# Designing an antibody Fv against a Malikia granosa reductase domain

The site on this target, the reductase C-terminal domain-containing protein from Malikia granosa, poses a mixed chemical problem. Acidic and basic side chains lie among prolines, small hydrophobic residues and exposed loop backbone. A binder has to cover nonpolar surface while finding partners for the polar groups it takes out of water.

Target sequence: MLQQSRSDQYNLNIQVLGIPLNDVEGIQRGSVESGQFSVFQFSGERLHSVISVNAPRDIKVAKRWLKQGTCPSPDVIADPSVRLDKLERAA

Starting Fv: VH: QVQLQETGGGLVQPGASMKLSCKASGFTLTDYLVYWVRQRPGQGLEWVAWIIPRTGTTDYNDKVKGRATITRDTSSNTAYLQMSSLTSEDTAVYYCARRDEDDDYWGQGTTVTVSS VL: DIVLTQTPLTLPVSPGQRATISCRASQSFSVFSGSELQWYQQKPGQPPKLLVYWVDDLESGVPARFSGSGSGTDFTLTIHPVEPEDFATYFCQQKFRRLYTFGGGTKLEIK

This is the structural model for those sequences.
């Protein structure tokens, strides 16, 4: 049972980039329990789609990565300790 | 409230194995990177292993690779560290910690003493 | 492998003065490698406490007298002014790809 449905304290902001693939495992950051999460789907090494719930930092960088055609490796995205918006520190 | 409680320390014989537990409460383990750090008496901090609980992905310090295994049980919200072939150089306080993008939290540690 | 070298090993200061602790990494990293640098404080008998993450971001509840700076391979923790509760051991820490590395520590002592 999803705890989110019992809280009612969360504002849901759902954003979808690209067209999610059927039957492709995504890389998840966050959770329903925490009230924010993102799912990143890859086609090979390319970022294909992102679903974001209340995760504006993730969606902001994902828009840029899809536009540029580049992104961090799946291992980096899967690591919840990595602040994705910090990976693009000023050069 | 956020808690990490390490258990399983104590006195062990050289060549034996140990299994340390890290019980998490107040948060969902799969939202965080979980890792073990040890501190030998009078010495600095040494990373041991980490796990991404959602995927099961792990890595280890070269000093323990081959004899250490970090695991988790998401249903009990608990992480584990198993080590075999213990020597006196493994005598330390073992800390469990968790980290997300902006913050971390450390348990109080459990002491492992390896002596005959 | 990343080696973090902290200097000095022991830093005697008087309360009210400025303390500067250096951390040098053996390698510099690309934007997409996921590298980051943290500073921890540890007092005897206690677990380490995060002070600074991602080079210069202050952890919640940490006093503004602490600050981090640096880039490339050279990083600094500054404490100004030093207060009596700040005498402790300080560690830098960096994650590079799949590895975590701590510096050897700097003990801040009363002069």
């Amino acid at each position: 049972m999803l705890q989110q449905s019992r809280s009612d304290q969360y504002n849901l902001n759902i954003q979808v980039l690209g067209i999610p693939l059927n039957d492709v495992e995504g890389i998840q950051r966050g959770s329903v329990e925490s009230g924010q999460f993102s799912v990143f789907q890859f086609s090979g090494e390319r970022l294909h789609s992102v679903i974001s719930v209340n995760a504006p930092r993730d969606i902001k960088v994902a828009k840029r990565w899809l536009k540029q055609g580049t992104c961090p490796s799946p291992d980096v995205i899967a690591d919840p300790s990595v602040r994705l918006d910090k990976l693009e520190r000023a050069a | 409230q956020v808690q990490l409680q390490e258990t399983g320390g104590g006195l062990v014989q050289p060549g034996a194995s140990m299994k340390l537990s890290c019980k998490a409460s107040g948060f969902t383990l799969t939202d965080y990177l979980v890792y073990w750090v040890r501190q030998r008496p009078g010495q600095g901090l040494e990373w041991v292993a980490w796990i991404i609980p959602r995927t099961g992905t792990t890595d280890y310090n070269d000093k323990v690779k081959g004899r250490a295994t970090i695991t988790r049980d998401t249903s009990s919200n608990t992480a584990y560290l198993q080590m075999s072939s213990l020597t006196s150089e493994d005598t330390a306080v073992y800390y469990c910690a968790r980290r997300d993008e902006d913050d971390d939290y450390w348990g109080q540690g459990t002491t492992v003493t390896v002596s005959s | 492998d990343i080696v973090l070298t902290q200097t000095p090993l022991t830093l005697p200061v008087s309360p009210g003065q400025r303390a500067t602790i250096s951390c040098r990494a053996s390698q510099s990293f690309s934007v997409f490698s996921g590298s980051e640098l943290q500073w921890y404080q540890q007092k005897p008998g206690q677990p380490p406490k995060l002070l600074v993450y991602w080079v210069d971001d202050l952890e919640s509840g940490v006093p503004a007298r602490f600050s981090g700076s640096g880039s490339g391979t050279d990083f600094t923790l500054t404490i100004h002014p030093v207060e009596p509760e700040d005498f402790a051991t300080y560690f830098c820490q960096q994650k590079f790809r799949r590895l975590y590395t701590f510096g050897g520590g700097t003990k801040l002592e009363i002069k």

All structures and binding outcomes described here are computed rather than measured. Numbering is sequential along each chain and follows no antibody scheme. Binder residues are marked HC (heavy chain) or LC (light chain), and unmarked residues belong to the target. Each variant is made from, and compared with, the parent sequence, meaning the best design up to that point.

## The CDR-L1 edge and the polar contacts

LC S33T yields a binder predicted to grip the target about as firmly as the parent sequence does. In CDR-L1, LC Ser33 only grazes Val76, and threonine, with its extra methyl group, keeps no lasting contact. LC Trp54 picks up packing against Val82, with no evident net benefit. The edit is not kept.

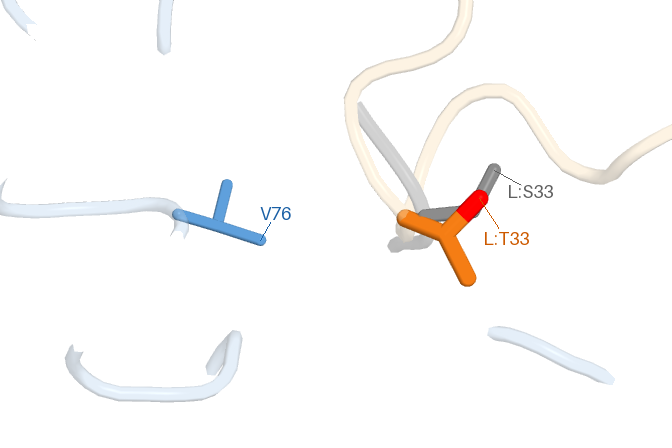
LC S33T is shown with target Val76, with the old side chain in gray, the new one in orange and the target in blue. The close-ups each come from a single predicted structure, whose polar contacts are dashed; a bond that most other predictions lack is treated as absent in the text.

Our calculations indicate that HC D102S, LC S33N and LC G34D together strongly disfavor complex formation. In the parent sequence, HC Asp102 in CDR-H3 forms salt bridges with Arg57 and Arg83. LC Ser33 brushes Val76, and LC Gly34 lies lightly against Val76, Val82 and Leu87. The variant cannot be placed reliably on the target, so its contacts are unknown. Removing a charge partner from the arginines and putting a carboxylate beside nonpolar residues are both plausible costs. None of the edits is kept.

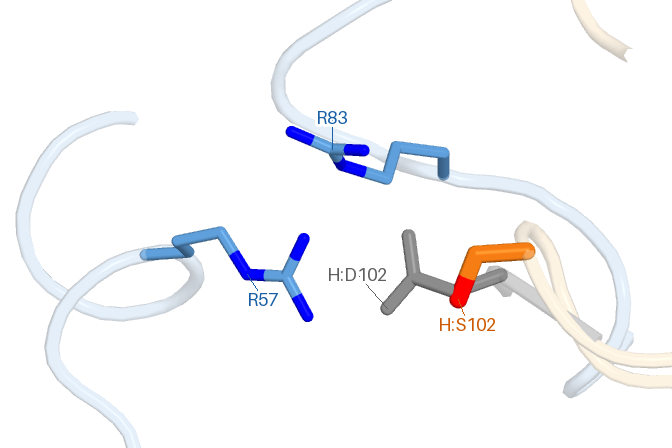
HC D102S is shown with target Arg57 and Arg83, with the variant laid onto the parent's pose.

The variant with HC D31F and HC R54G looks, in the model, like a far worse binder than the parent sequence. HC Asp31 in CDR-H1 rests on Gly30 and hydrogen bonds to Ser31, while HC Arg54 in CDR-H2 lies against Gln28 and bonds to the backbone of Gln28 and Gly30. No dependable complex emerges after the edits. Neither phenylalanine nor glycine can supply those side-chain hydrogen bonds, which may explain the loss, and both edits are dropped.

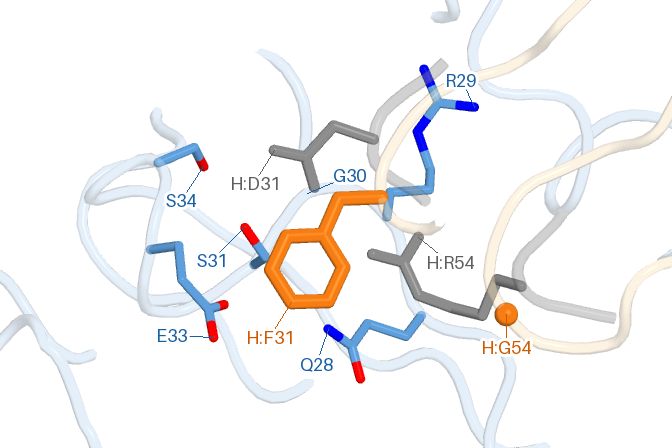
HC D31F and HC R54G are overlaid on the parent's pose near target Gln28, Arg29, Gly30 and Ser31.

LC K95T gives a binder expected to hold the target less firmly than the parent sequence. LC Lys95 in CDR-L3 forms a salt bridge with Asp79, whereas the short, neutral threonine makes no stable contact. The likely lesson is that Asp79 benefits from a positive partner. The lysine stays.

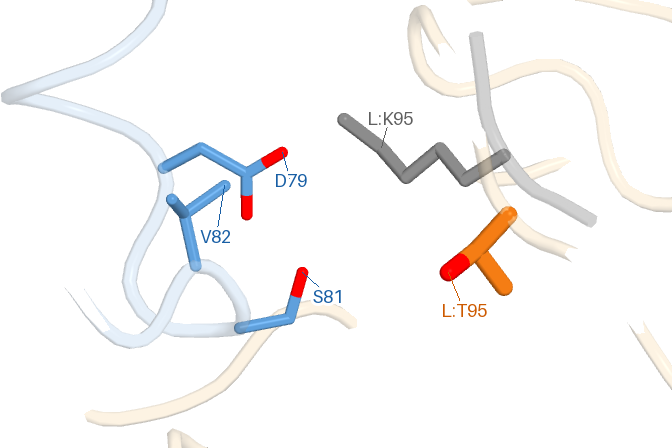
LC K95T is shown with target Asp79, Ser81 and Val82.

## CDR-L1 and the loops across the interface

The calculations indicate that LC F32W with LC S33G favors complex formation. LC Phe32 touches Cys71 and Pro72. The larger tryptophan keeps these contacts, extends to Trp65, Thr70, Leu87, Glu88 and Arg89, and makes a backbone-to-backbone hydrogen bond with Glu88. LC Gly33 just reaches Leu87, where the serine brushed Val76. Broader packing by the indole is the most apparent explanation, but glycine may help the loop adjust, and neither edit is tested alone. Both enter the parent sequence.

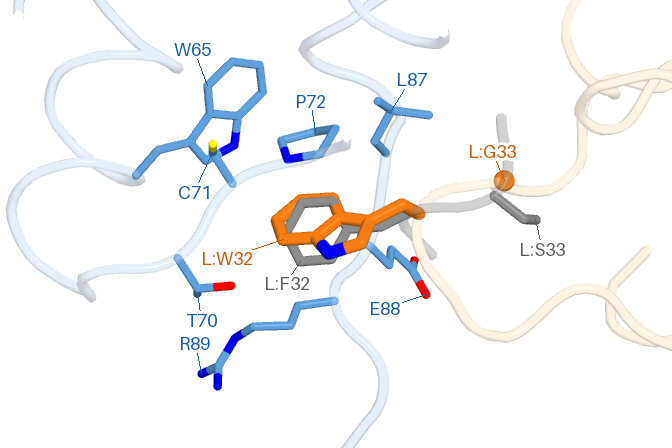
LC F32W and LC S33G are shown with target Trp65, Thr70, Cys71, Pro72, Leu87, Glu88 and Arg89.

The variant carrying HC R99V and LC V31Y is predicted to be a much worse binder than the parent sequence. Before the edits, HC Arg99 in CDR-H3 sits against Ser81, and LC Val31 in CDR-L1 skims Glu88 and Ala90. Afterward the model settles on no clear binding arrangement. One edit removes length and charge while the other adds bulk, and this variant cannot separate their effects. It is set aside.

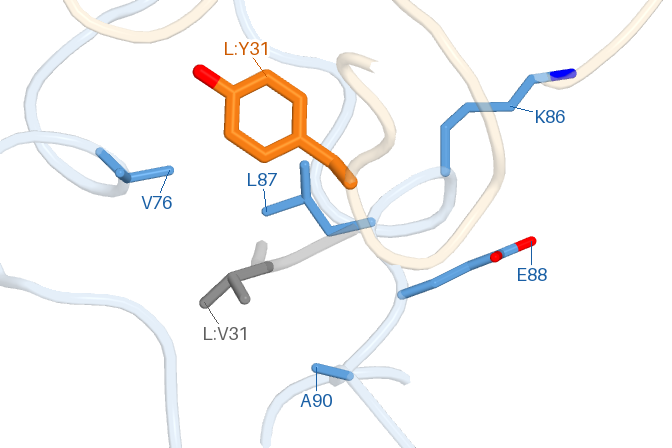
LC V31Y is superimposed on the parent's pose near target Val76, Leu87, Glu88 and Ala90.

LC F29I yields a binder with a weaker predicted grip than the parent sequence. Neither phenylalanine nor isoleucine at this CDR-L1 position has a persistent target contact. Elsewhere, LC Trp54 gains packing with Leu87 and LC Asp56 a salt bridge with Lys86, while HC Glu101 comes close to the like-charged Asp85. The effect is presumably indirect, and these mixed changes do not clearly explain it. The parent sequence stands.

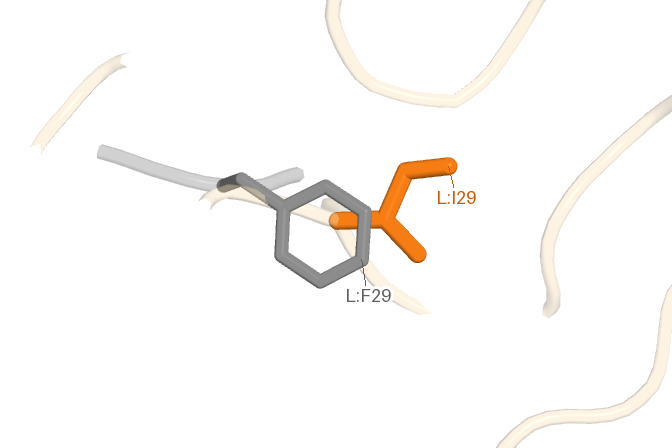
LC F29I is shown, with no target residue near enough to draw.

By our calculations, LC W32E with LC D57Q strongly disfavors complex formation. The first edit removes the indole that spans the patch around Trp65, Pro72 and Leu87. The second neutralizes LC Asp57 in CDR-L2, which pairs with Arg83 and Lys86. The variant has no trustworthy bound structure. A charge facing a largely nonpolar patch and the loss of salt bridges could each contribute, and neither edit is retained.

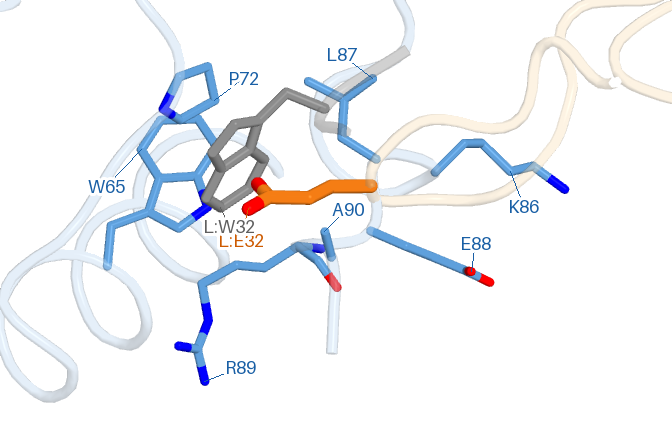
LC W32E is laid onto the parent's pose among target Trp65, Pro72, Leu87, Glu88 and Arg89.

## The heavy-chain loops and their light-chain partners

The variant combining HC I52N, HC R99V and LC K95R looks computationally like a far worse binder than the parent sequence. The original residues meet one stretch of target loop: HC Ile52 in CDR-H2 covers Asp79 and Pro80, HC Arg99 touches Ser81, and LC Lys95 pairs with Asp79. The variant's placement is too uncertain to show new contacts. HC R99V recurs here in a large predicted loss, which makes it a suspect, and all the edits are discarded.

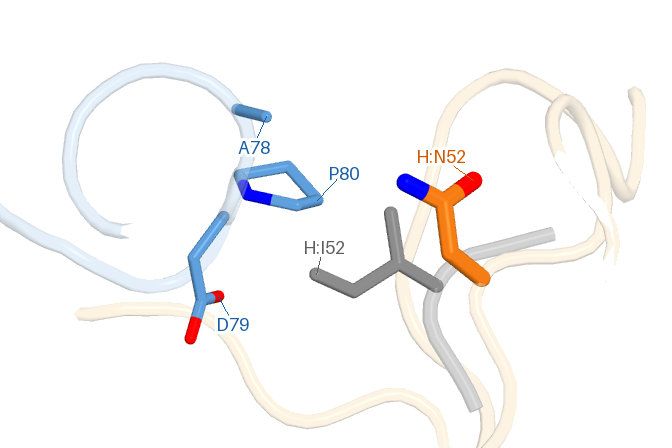
HC I52N is overlaid on the parent's pose beside target Ala78, Asp79 and Pro80.

HC R54N produces a binder predicted to grip far less firmly than the parent sequence. The arginine lies along Gln28 and hydrogen bonds to the Gly30 backbone, and with asparagine no convincing complex is found. Asparagine can also donate hydrogen bonds, so this single edit suggests that arginine's reach or charge matters. HC Arg54 stays.

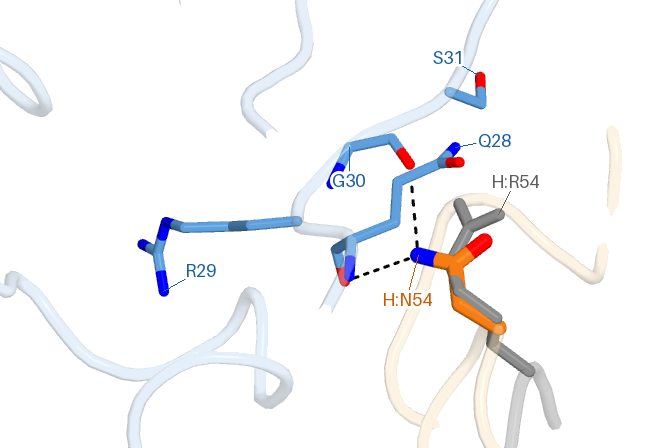
HC R54N is shown with target Gln28, Arg29, Gly30 and Ser31.

Our calculations indicate that HC I52N, HC R99V and LC V31Y together weigh heavily against complex formation. They replace the residues that lie against Asp79, Pro80 and Ser81 and the valine that skims Glu88 and Ala90. With no reliable bound model, contacts cannot identify the cause, although HC R99V is again present. The parent sequence is unchanged.

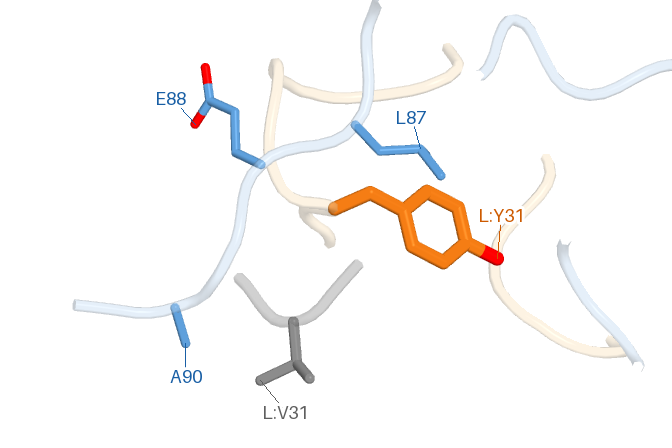
LC V31Y is placed on the parent's pose next to target Leu87, Glu88 and Ala90.

The HC D31E variant looks like a worse binder than the parent sequence in the model. Glutamate preserves the charge and the hydrogen bond to Ser31, but packs against Ser31 instead of Gly30. LC Asp56 also gains a salt bridge with Lys86. The longer side chain may fit this loop less comfortably, though the contacts show no clear penalty. Aspartate is retained.

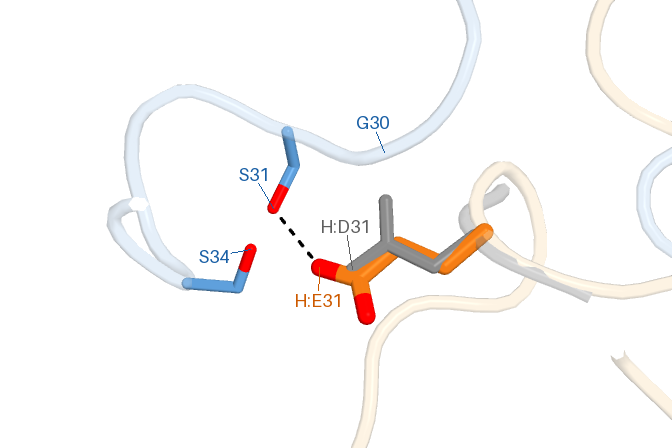
HC D31E is shown with target Gly30, Ser31 and Ser34.

HC R99V, LC V31Y and LC L99R yield a binder expected to hold the target much less firmly than the parent sequence. HC Arg99 meets Ser81 and LC Val31 grazes Glu88 and Ala90, while LC Leu99 in CDR-L3 has no regular target contact. The variant finds no well-defined position and is dropped. Every variant containing HC R99V shares this result, although that edit is never made alone.

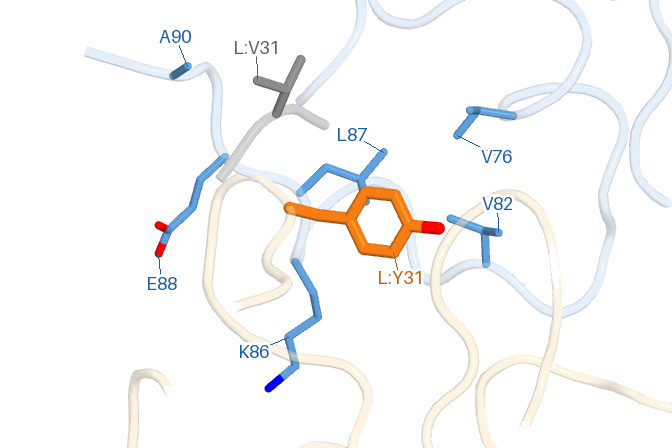
LC V31Y is laid onto the parent's pose near target Val76, Val82, Lys86, Leu87 and Glu88.

The calculations indicate that HC I52N, LC F29I and LC V31Y together favor complex formation. HC Asn52 trades isoleucine's packing against Asp79 and Pro80 for a hydrogen bond to the Ala78 backbone. Where valine hardly reached the target, LC Tyr31 lies against Pro72, Val76 and Leu87 and bonds to the Ser73 backbone. LC Ile29 still has no lasting contact, and LC Trp54 gains packing with Leu87. All three edits enter the parent sequence.

Tyrosine's ring and hydroxyl seem well suited to a nonpolar patch edged by backbone, but no single edit can take the credit. This variant differs from the earlier HC I52N, HC R99V and LC V31Y combination only in keeping HC Arg99 and adding LC F29I. Since LC F29I alone is predicted to be unfavorable, the comparison further implicates HC R99V in the earlier losses.

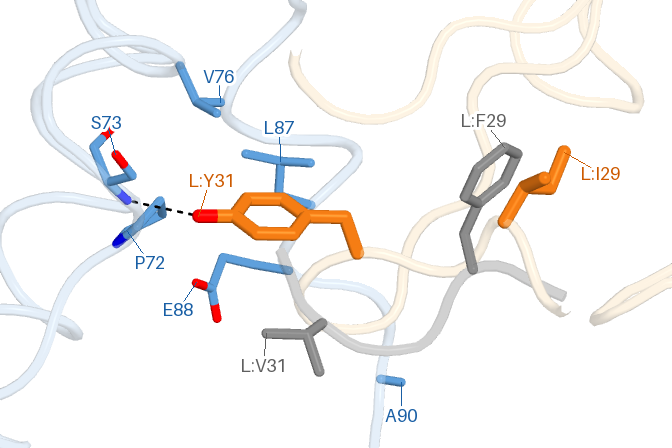
LC V31Y and LC F29I are shown with target Pro72, Ser73, Val76, Leu87, Glu88 and Ala90.

## The charged residues of CDR-L3 and CDR-H3

The LC L99R variant is predicted to be a better binder than the parent sequence. Neither leucine nor arginine here contacts the target consistently. However, neighboring LC Arg98 gains packing against Asp75, Val76 and Asp79, while LC Lys95 loses its salt bridge to Asp79. That aspartate still has a positive partner in LC Arg98, which may be why the loss is tolerated here, unlike with LC K95T. The benefit appears to come indirectly, through rearrangement of CDR-L3, and the edit is carried forward.

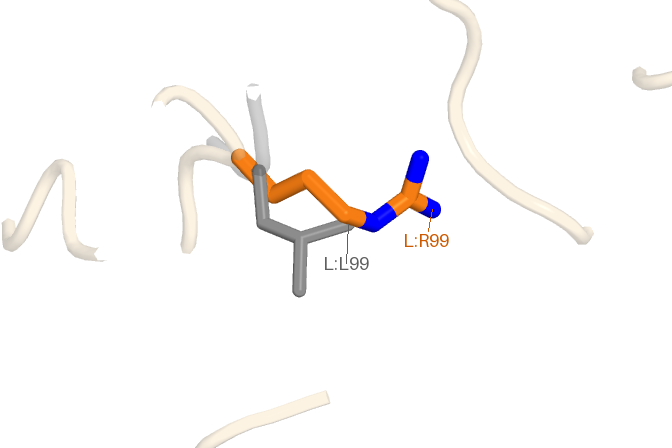
LC L99R is shown, with no target residue close enough to appear.

HC D102E yields a binder modelled to grip less firmly than the parent sequence. Glutamate keeps the salt bridges to Arg57 and Arg83, but LC Asp57 loses its own bridge to Arg83. The extra methylene plausibly disturbs an arrangement in which both chains share that arginine. The edit is not kept.

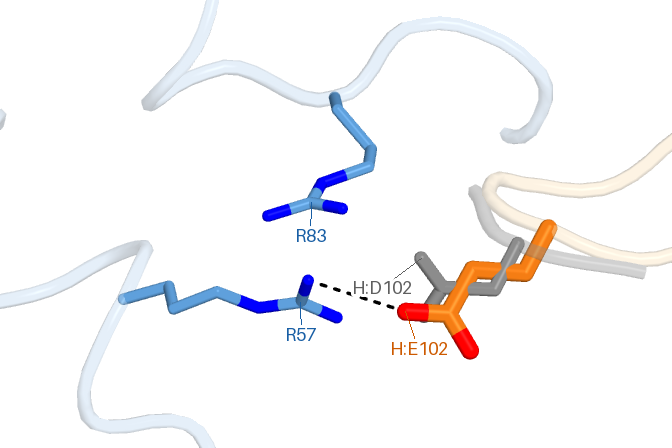
HC D102E is shown with target Arg57 and Arg83.

## The interface as a whole

The best design carries HC I52N with LC F29I, V31Y, F32W, S33G and L99R. It is predicted to bind far better than the starting Fv, and its interface is modelled with confidence.

Final Fv: VH: QVQLQETGGGLVQPGASMKLSCKASGFTLTDYLVYWVRQRPGQGLEWVAWINPRTGTTDYNDKVKGRATITRDTSSNTAYLQMSSLTSEDTAVYYCARRDEDDDYWGQGTTVTVSS VL: DIVLTQTPLTLPVSPGQRATISCRASQSISYWGGSELQWYQQKPGQPPKLLVYWVDDLESGVPARFSGSGSGTDFTLTIHPVEPEDFATYFCQQKFRRRYTFGGGTKLEIK

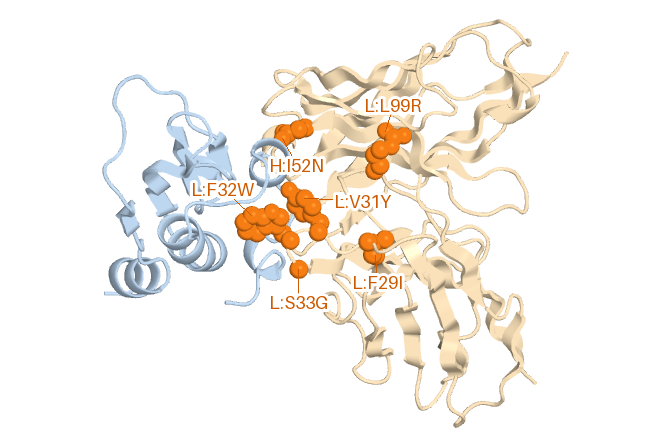
The final complex is shown with the target in pale blue, the binder in pale orange and the side chains that differ from the start as orange spheres.

The predictions favor large aromatic side chains over the target's nonpolar surface: LC Tyr31 and LC Trp32 across Trp65, Pro72, Val76 and Leu87, with LC Trp54 against Val82 and Leu87. LC Gly33, LC Ile29 and the backbone-bonding HC Asn52 accompany these gains without being shown to help individually. In CDR-L3, the predictions favor a basic partner for Asp79, along with LC Arg99 in an apparently indirect role.

Across the polar surface, they favor HC Arg54 at the Gly30 backbone, HC Arg99 beside Ser81 and HC Asp31 at Ser31, with HC Asp102 and LC Asp57 facing the basic cluster of Arg57, Arg83 and Lys86. They argue against shortening HC Arg54 or lengthening HC Asp31 or HC Asp102 to glutamate. On the less direct evidence of combined edits, they also argue against valine at HC 99, acidic residues at LC 32 or LC 34, and neutralizing the aspartates that face the basic cluster.